A small helical binder has a mixed surface to cover on this nuclear receptor domain from Panagrellus redivivus. Greasy side chains lie among threonines, serines and charged residues, so the binder must bury nonpolar surface without stranding polar groups. All structures and binding effects here are computed estimates that would need checking at the bench.

Target sequence: MNKDTRTRCQKCRFQKCLDAGMKPELVHPKKSKKAGKENEPDQETLRLCHQLTKMISTAFNASFGNVVDEIKKGDTPALLDADFDELKRMATKFVSKFVEVGEEEREKLVDSSLRAFLAVIGAYVISQRDELATAHVFNQDPMTVADMNEVKDMLDFEHMTADTLAIVAAMTFTISTPKISTEAREAITKLHERFTTSYSFMSNDVQNSSGMPAIYSFANSMRKFY

Starting binder, 90 residues: NNYEDFIKLYARMQLLYIYIKNVIDDPDVDAKSLMKEARDLIKEGEELKKKLENSEPTEQNKQMIAFLEEIIAKLKEVLKELEEVYKKQQ

Structure prediction before any mutation:
């Protein structure tokens, strides 16, 4: 038994239950132009978010293929058949596109984050085609269907696009706390901030029970996977 | 706008909280540096909270204030823990 994966703790069950109670119908179009005016992002922020998202989804597709499109076509993404060494090489290539740190620090980020990355991929996969949850890639570090379902309940994985999945996948590499320089940690923190902002403005994610968009609690909820 | 400022600041505050909780038991932790980071973010959080309190009392502004209060309290808690660690390292 791995004590880090104790999915039956009261806090974890409470958070999962709260997140699962936020239905998509709560994200219906509102006539909120006037009520939401102070919350509209400015055009430069939207442009920068779009630019970042396209860079990240391009990098994601280059490393892993377009997982979302392949699954929607009824195909099985090649990522799901990857061995550990292949997965690590793909993830290193992906992270190298947006993390500006030394090779040793990048390796630490990848090594400490692969489990969380796979949990996100697994959550997307089971939200679409639950039979794929037993794919070879998920055997690299014990990953149960319960783990994938726990992550699935943190965000609206069922409705993710290739862009939003790529951003959340990239985000998993910014939550890790390996021993790296202060300068590298500052860079990672800045990336995390940018990914959270991009996701917030491009998704119709449901709010958790406290009325906060689920992405704000995502990093804390994912701690067990690091 | 205030919402963009909140998103960015809250993400930084939460990530610092997670980091401190993870590393605080490491005997080599740089407690002094982390205390400075926590104090700076608490100050930024208090400033944004004050700005929101002086803004129109919309439901979204109230929610952002509540979230800032929560994360500020968490950072103040770990700041006290860091101060104890720092004293032991002296």
């Amino acid at each position: 038994m791995n004590k880090d994966t104790r999915t039956r703790c009261q806090k974890c069950r409470f958070q999962k239950c709260l997140d699962a109670g936020m239905k998509p119908e709560l994200v219906h179009p509102k006539k909120s132009k006037k009520a939401g005016k102070e919350n509209e992002p400015d055009q430069e922020t939207l442009r920068l978010c779009h630019q970042l998202t396209k860079m990240i989804s391009t990098a994601f597709n280059a490393s892993f293929g377009n997982v979302v499109d392949e699954i929607k076509k009824g195909d099985t993404p090649a990522l799901l058949d990857a061995d550990f060494d292949e997965l690590k090489r793909m993830a290193t290539k992906f992270v190298s596109k947006f993390v500006e740190v030394g090779e040793e620090e990048r390796e630490k980020l990848v090594d400490s984050s692969l489990r969380a990355f796979l949990a996100v991929i697994g959550a997307y996969v089971i939200s679409q085609r639950d039979e794929l949850a037993t794919a070879h890639v998920f055997n690299q570090d014990p990953m149960t269907v319960a783990d994938m379902n726990e992550v699935k309940d943190m965000l609206d994985f069922e409705h993710m696009t290739a862009d939003t999945l790529a951003i959340v996948a990239a985000m998993t590499f910014t939550i890790s706390t390996p021993k790296i320089s202060t300068e590298a940690r500052e860079a990672i923190t800045k990336l995390h901030e940018r990914f959270t902002t991009s996701y917030s403005f491009m998704s119709n994610d449901v709010q958790n029970s406290s009325g906060m968009p689920a992405i704000y609690s995502f990093a804390n909820s994912m701690r067990k996977f690091y | 706008n205030n919402y963009e400022d909140f998103i960015k600041l809250y993400a930084r505050m939460q990530l610092l909280y997670i980091y401190i909780k993870n590393v605080i038991d490491d005997p080599d932790v740089d407690a002094k540096s982390l205390m400075k980071e926590a104090r700076d973010l608490i100050k930024e959080g208090e400033e944004l909270k004050k700005k929101l309190e002086n803004s129109e009392p919309t439901e979204q502004n109230k929610q952002m204030i509540a979230f800032l209060e929560e994360i500020i309290a968490k950072l103040k808690e770990v700041l006290k823990e860091l101060e104890e660690v720092y004293k032991k390292q002296q």

The binder's first helix makes most of the contacts, with some from its second and third. Each design is compared with the baseline, meaning the best design so far.

The first mutation is L15M, at a first-helix leucine that rests against target T189 and H192. It is predicted to be detrimental to binding. Methionine keeps both neighbors and reaches target I175 too, so the contacts offer no clear explanation. Perhaps compact, branched leucine fits better than a flexible chain.

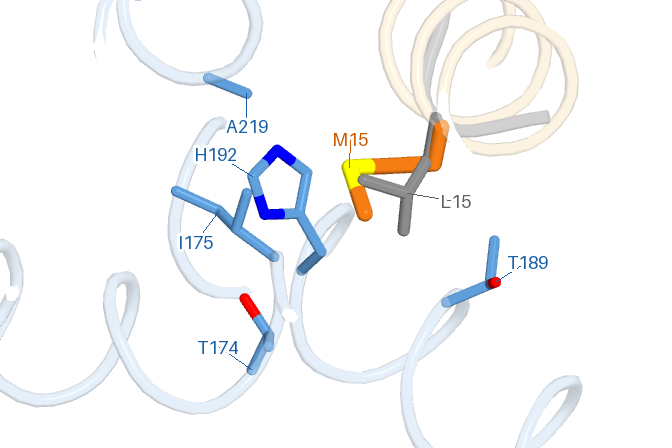
L15M beside target I175, T189 and H192, with the old side chain gray, the new one orange and target residues blue. The close-ups each come from a single predicted structure, whose polar contacts are dashed; some don't hold up in repeat predictions, and the text doesn't count them.

L15Y puts an aromatic ring in place of the same leucine by target T189 and H192. Predicted affinity falls sharply. No reliable bound arrangement emerges, but tyrosine is plausibly too bulky for the space.

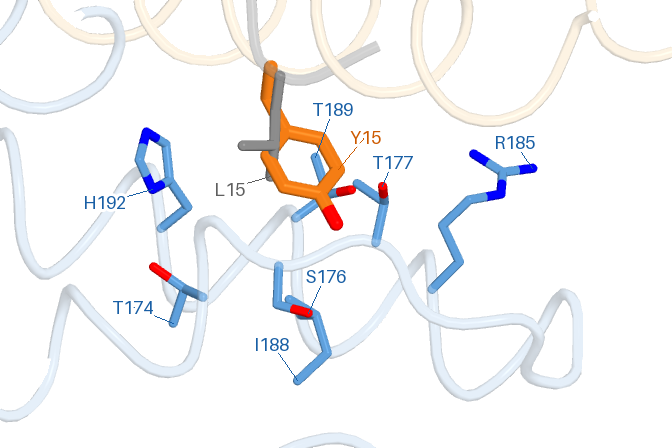
L15Y with target T189, H192 and R185.

Next, I18A comes with E37R. Binder I18 lies against target A219, N220 and R223, while E37, on the second helix, forms a salt bridge with target R185. The pair appears to impair modelled binding severely, and the binder's placement becomes uncertain. Alanine gives up nonpolar surface and arginine would face a like charge, so either could be responsible.

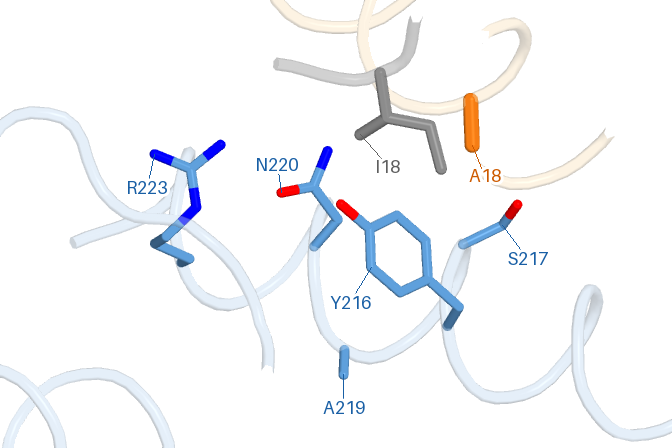
I18A with target A219, N220 and R223.

Y19K replaces a first-helix tyrosine that leans on target T177 and R185. This variant is expected to bind far less tightly than the baseline. The model cannot place it with confidence. Losing the ring while bringing a positive charge toward R185 is a likely cause.

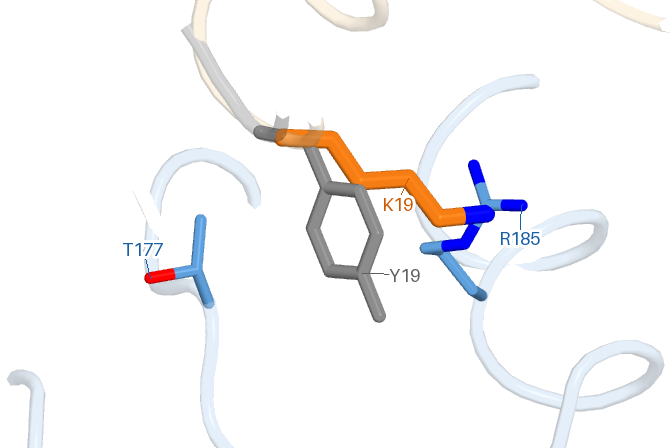
Y19K overlaid on the baseline's pose, near target T177 and R185.

Y19L swaps that ring, with its contacts to target T177 and R185, for an aliphatic group. It makes the binder bind worse in the prediction. Leucine still meets R185 but loses T177, and the binder shifts. A flat ring may cover this spot in a way that hydrophobicity alone cannot.

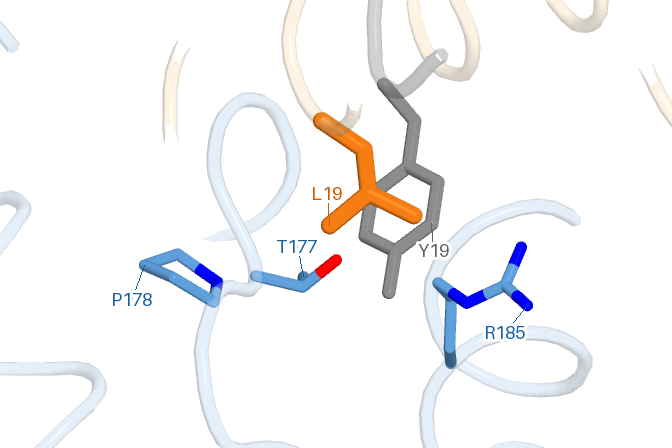
Y19L with target T177 and R185.

E4D and K8I both change the early first helix. Binder E4 hydrogen-bonds to target T45 and the backbone of D42, despite D42's like charge, while K8 only grazes target E193 and T197. Together they are predicted to be detrimental. The shorter aspartate loses those bonds, isoleucine hardly reaches E193, and the binder moves. Lost reach or lost positive charge could account for it.

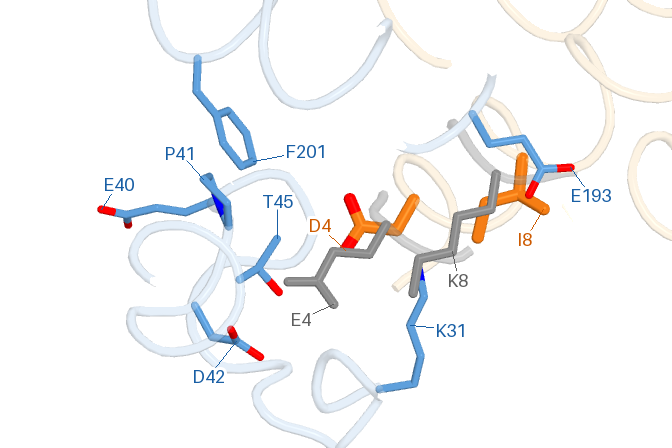
E4D and K8I with target D42, T45 and E193.

The next design combines K21S and F67M. Binder K21 just brushes target R223, and F67, on the third helix, sits on the target loop of S210, G211 and M212. Predicted affinity rises greatly, and this becomes the baseline. Serine still only brushes R223, and methionine holds S210 and M212. The binder resettles, with its Q14 gaining contact with target S217 and A219 and a hydrogen bond to the N220 backbone. Removing a positive charge near R223 may help, as may a pliable side chain on the loop, but neither mutation is tested alone.

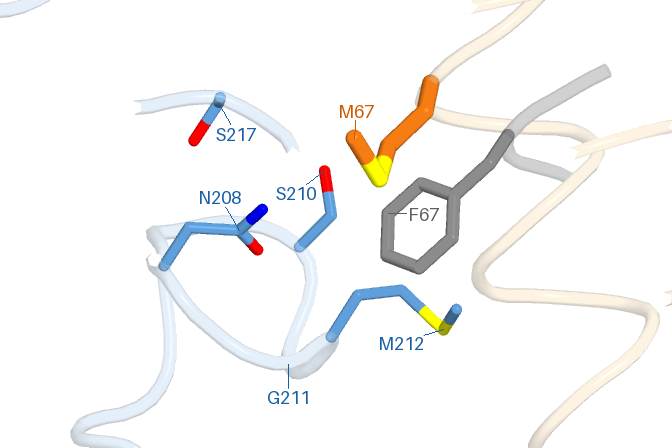
F67M with target N208, S210 and M212.

Y3F and L15M follow on that background. Binder Y3 now contacts target M212 and Y216, hydrogen-bonding to the latter, and L15 touches target I175, T189 and H192. The combination appears to impair computed binding badly. Both replacements keep their neighbors, but phenylalanine cannot make the hydrogen bond, and binder N22 loses its bond to target S176. L15M was already unfavorable on the starting binder, so the missing hydroxyl need not be the cause.

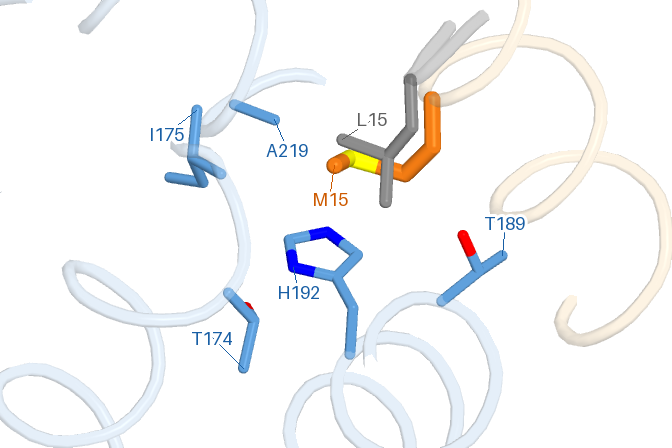
L15M with target I175, T189 and H192.

K8L is paired with V29I. In this baseline, binder K8 rests on target E193, and V29, in a loop, skims target K179. The variant is expected to bind less tightly. Both new side chains make only glancing contact, and binder Q14 loses its bond to the target Y216 backbone. As with K8I, removing a lysine beside a glutamate may cost attraction, though a second mutation again clouds the reading.

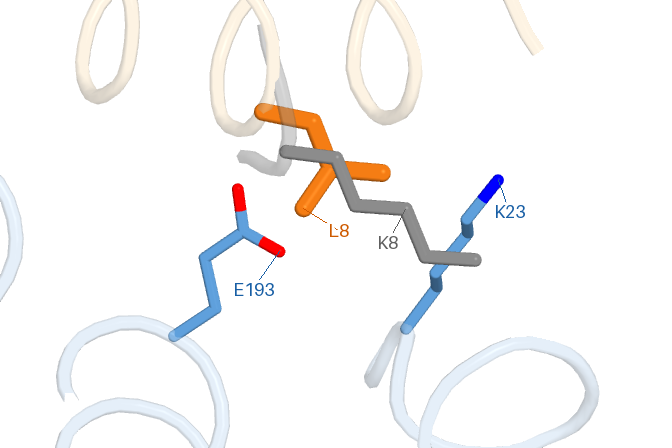
K8L with target E193.

L34E puts an acid at a second-helix position where leucine scarcely reaches target R185. It makes predicted binding much worse. The glutamate does lie against R185 and form a salt bridge, so the contacts do not explain the loss. Leucine may support the binder's own helical packing, or the charge may be costly to bury.

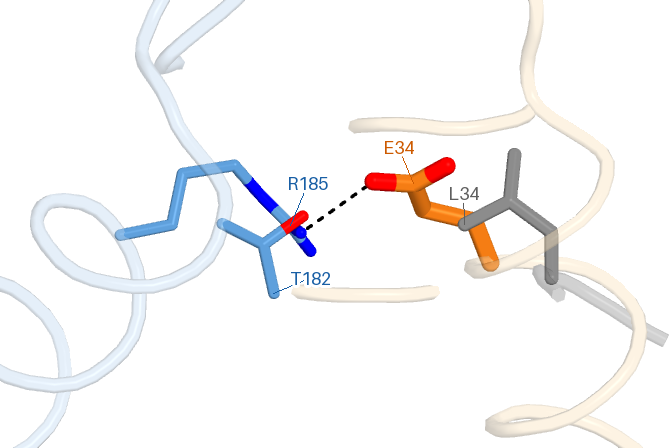
L34E with target T182 and R185.

Y3L removes the ring that touches target M212 and hydrogen-bonds to target Y216. It is predicted to be beneficial, and joins K21S and F67M in the baseline. Leucine lies against target N39 instead, with a hydrogen bond from its own backbone. The smaller side chain may let the start of the helix settle against that loop, and the bond to Y216 seems dispensable.

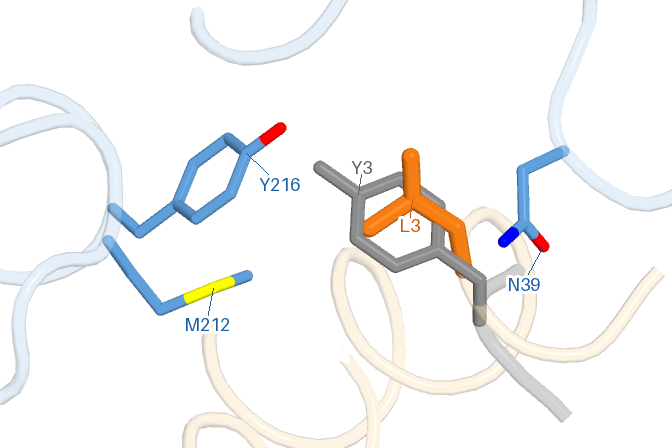
Y3L with target N39, M212 and Y216.

E37I replaces the glutamate paired with target R185. Modelled affinity falls. Isoleucine finds no lasting target contact, and binder Q14 slips off target S217 and A219. This single mutation suggests that the charge pair is useful, in keeping with the earlier design containing E37R.

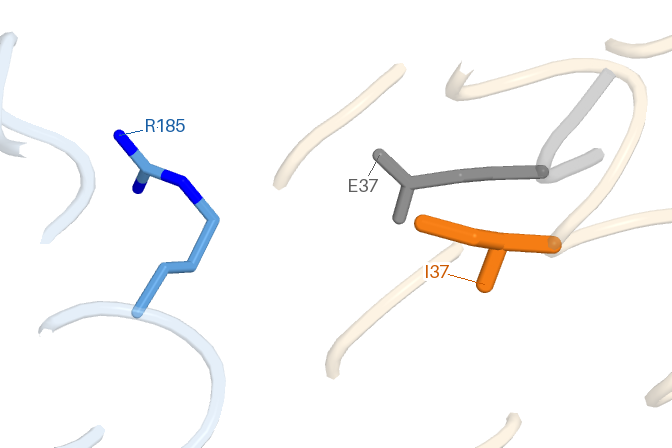
E37I with target R185.

L15Y returns, now with Q63N. Binder L15 contacts target I175, T189 and H192, and Q63, on the third helix, contacts target G211 and M212. The pair appears to impair predicted binding heavily. Tyrosine leaves I175 and H192 for R185 and bonds to the target S176 backbone, while asparagine trades M212 for a bond to the S210 backbone. The ring probably cannot fit where leucine sits, although Q63N may share the cost.

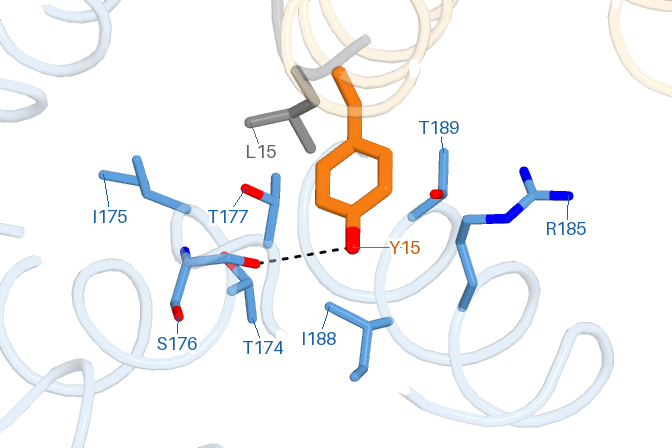
L15Y with target S176, R185 and T189.

I18Q comes with D28E. Binder I18 nestles among target I175, S176, A219 and R223, while D28, in a loop, is only marginally in touch with target K179. This variant is expected to bind far less tightly. E28 gains a salt bridge to K179, but Q18 merely grazes I175 and R223, and binder Q14 loses its bonds to the target backbone. Lost nonpolar packing at position 18 is the likelier cause and would fit I18A too, though neither is isolated.

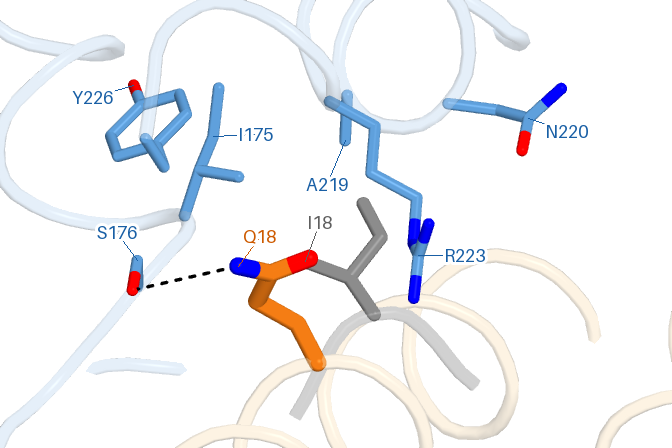
I18Q with target I175, A219 and R223.

Y19S and D26Q remove a ring resting on target R185 and a loop aspartate paired with target K179. They make the binder bind worse in the model. Serine only brushes target T177 and glutamine loses the salt bridge, although binder D28 takes it over. The result agrees with a preference for tyrosine at 19, without separating the two mutations.

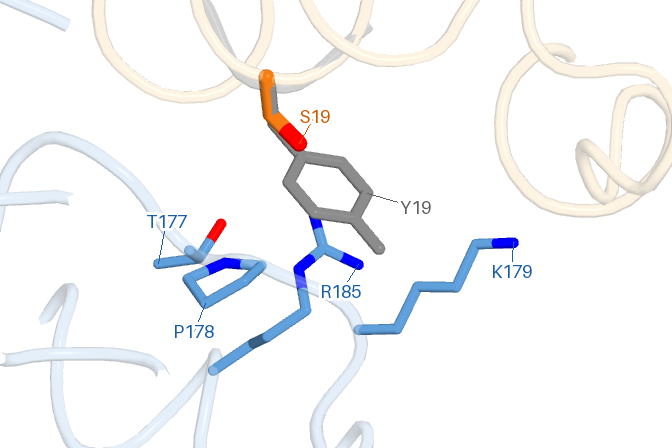
Y19S with target T177, K179 and R185.

The best design overall carries Y3L, K21S and F67M. It is predicted to bind far better than the start, with a confidently modelled interface.

Final sequence: NNLEDFIKLYARMQLLYIYISNVIDDPDVDAKSLMKEARDLIKEGEELKKKLENSEPTEQNKQMIAMLEEIIAKLKEVLKELEEVYKKQQ

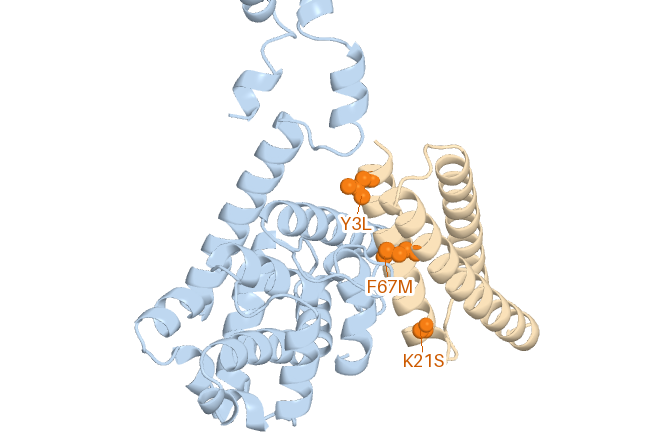
The final complex, with the target pale blue, the binder pale orange and side chains that differ from the start as orange spheres.

For this target, the predictions favor branched nonpolar residues on the binder's first helix: leucine at 15 against target I175, T189 and H192, and probably isoleucine at 18 against target I175 and A219. Beside them, binder Q14 bonds to the backbone of target Y216 and N220, though it is never mutated. Target R185 is best served by tyrosine at binder position 19 and glutamate at 37, and binder K8 and D26 seem worth keeping opposite target E193 and K179. Leucine is favored at 3, by target N39, and serine at 21 with methionine at 67 is favored as a pair.

The predictions argue against methionine or tyrosine at 15, lysine or leucine at 19, an acid at 34 and, less certainly, small or polar residues at 18. An extra salt bridge or hydrogen bond is no guarantee of better predicted binding, especially when it displaces a well-fitted nonpolar side chain.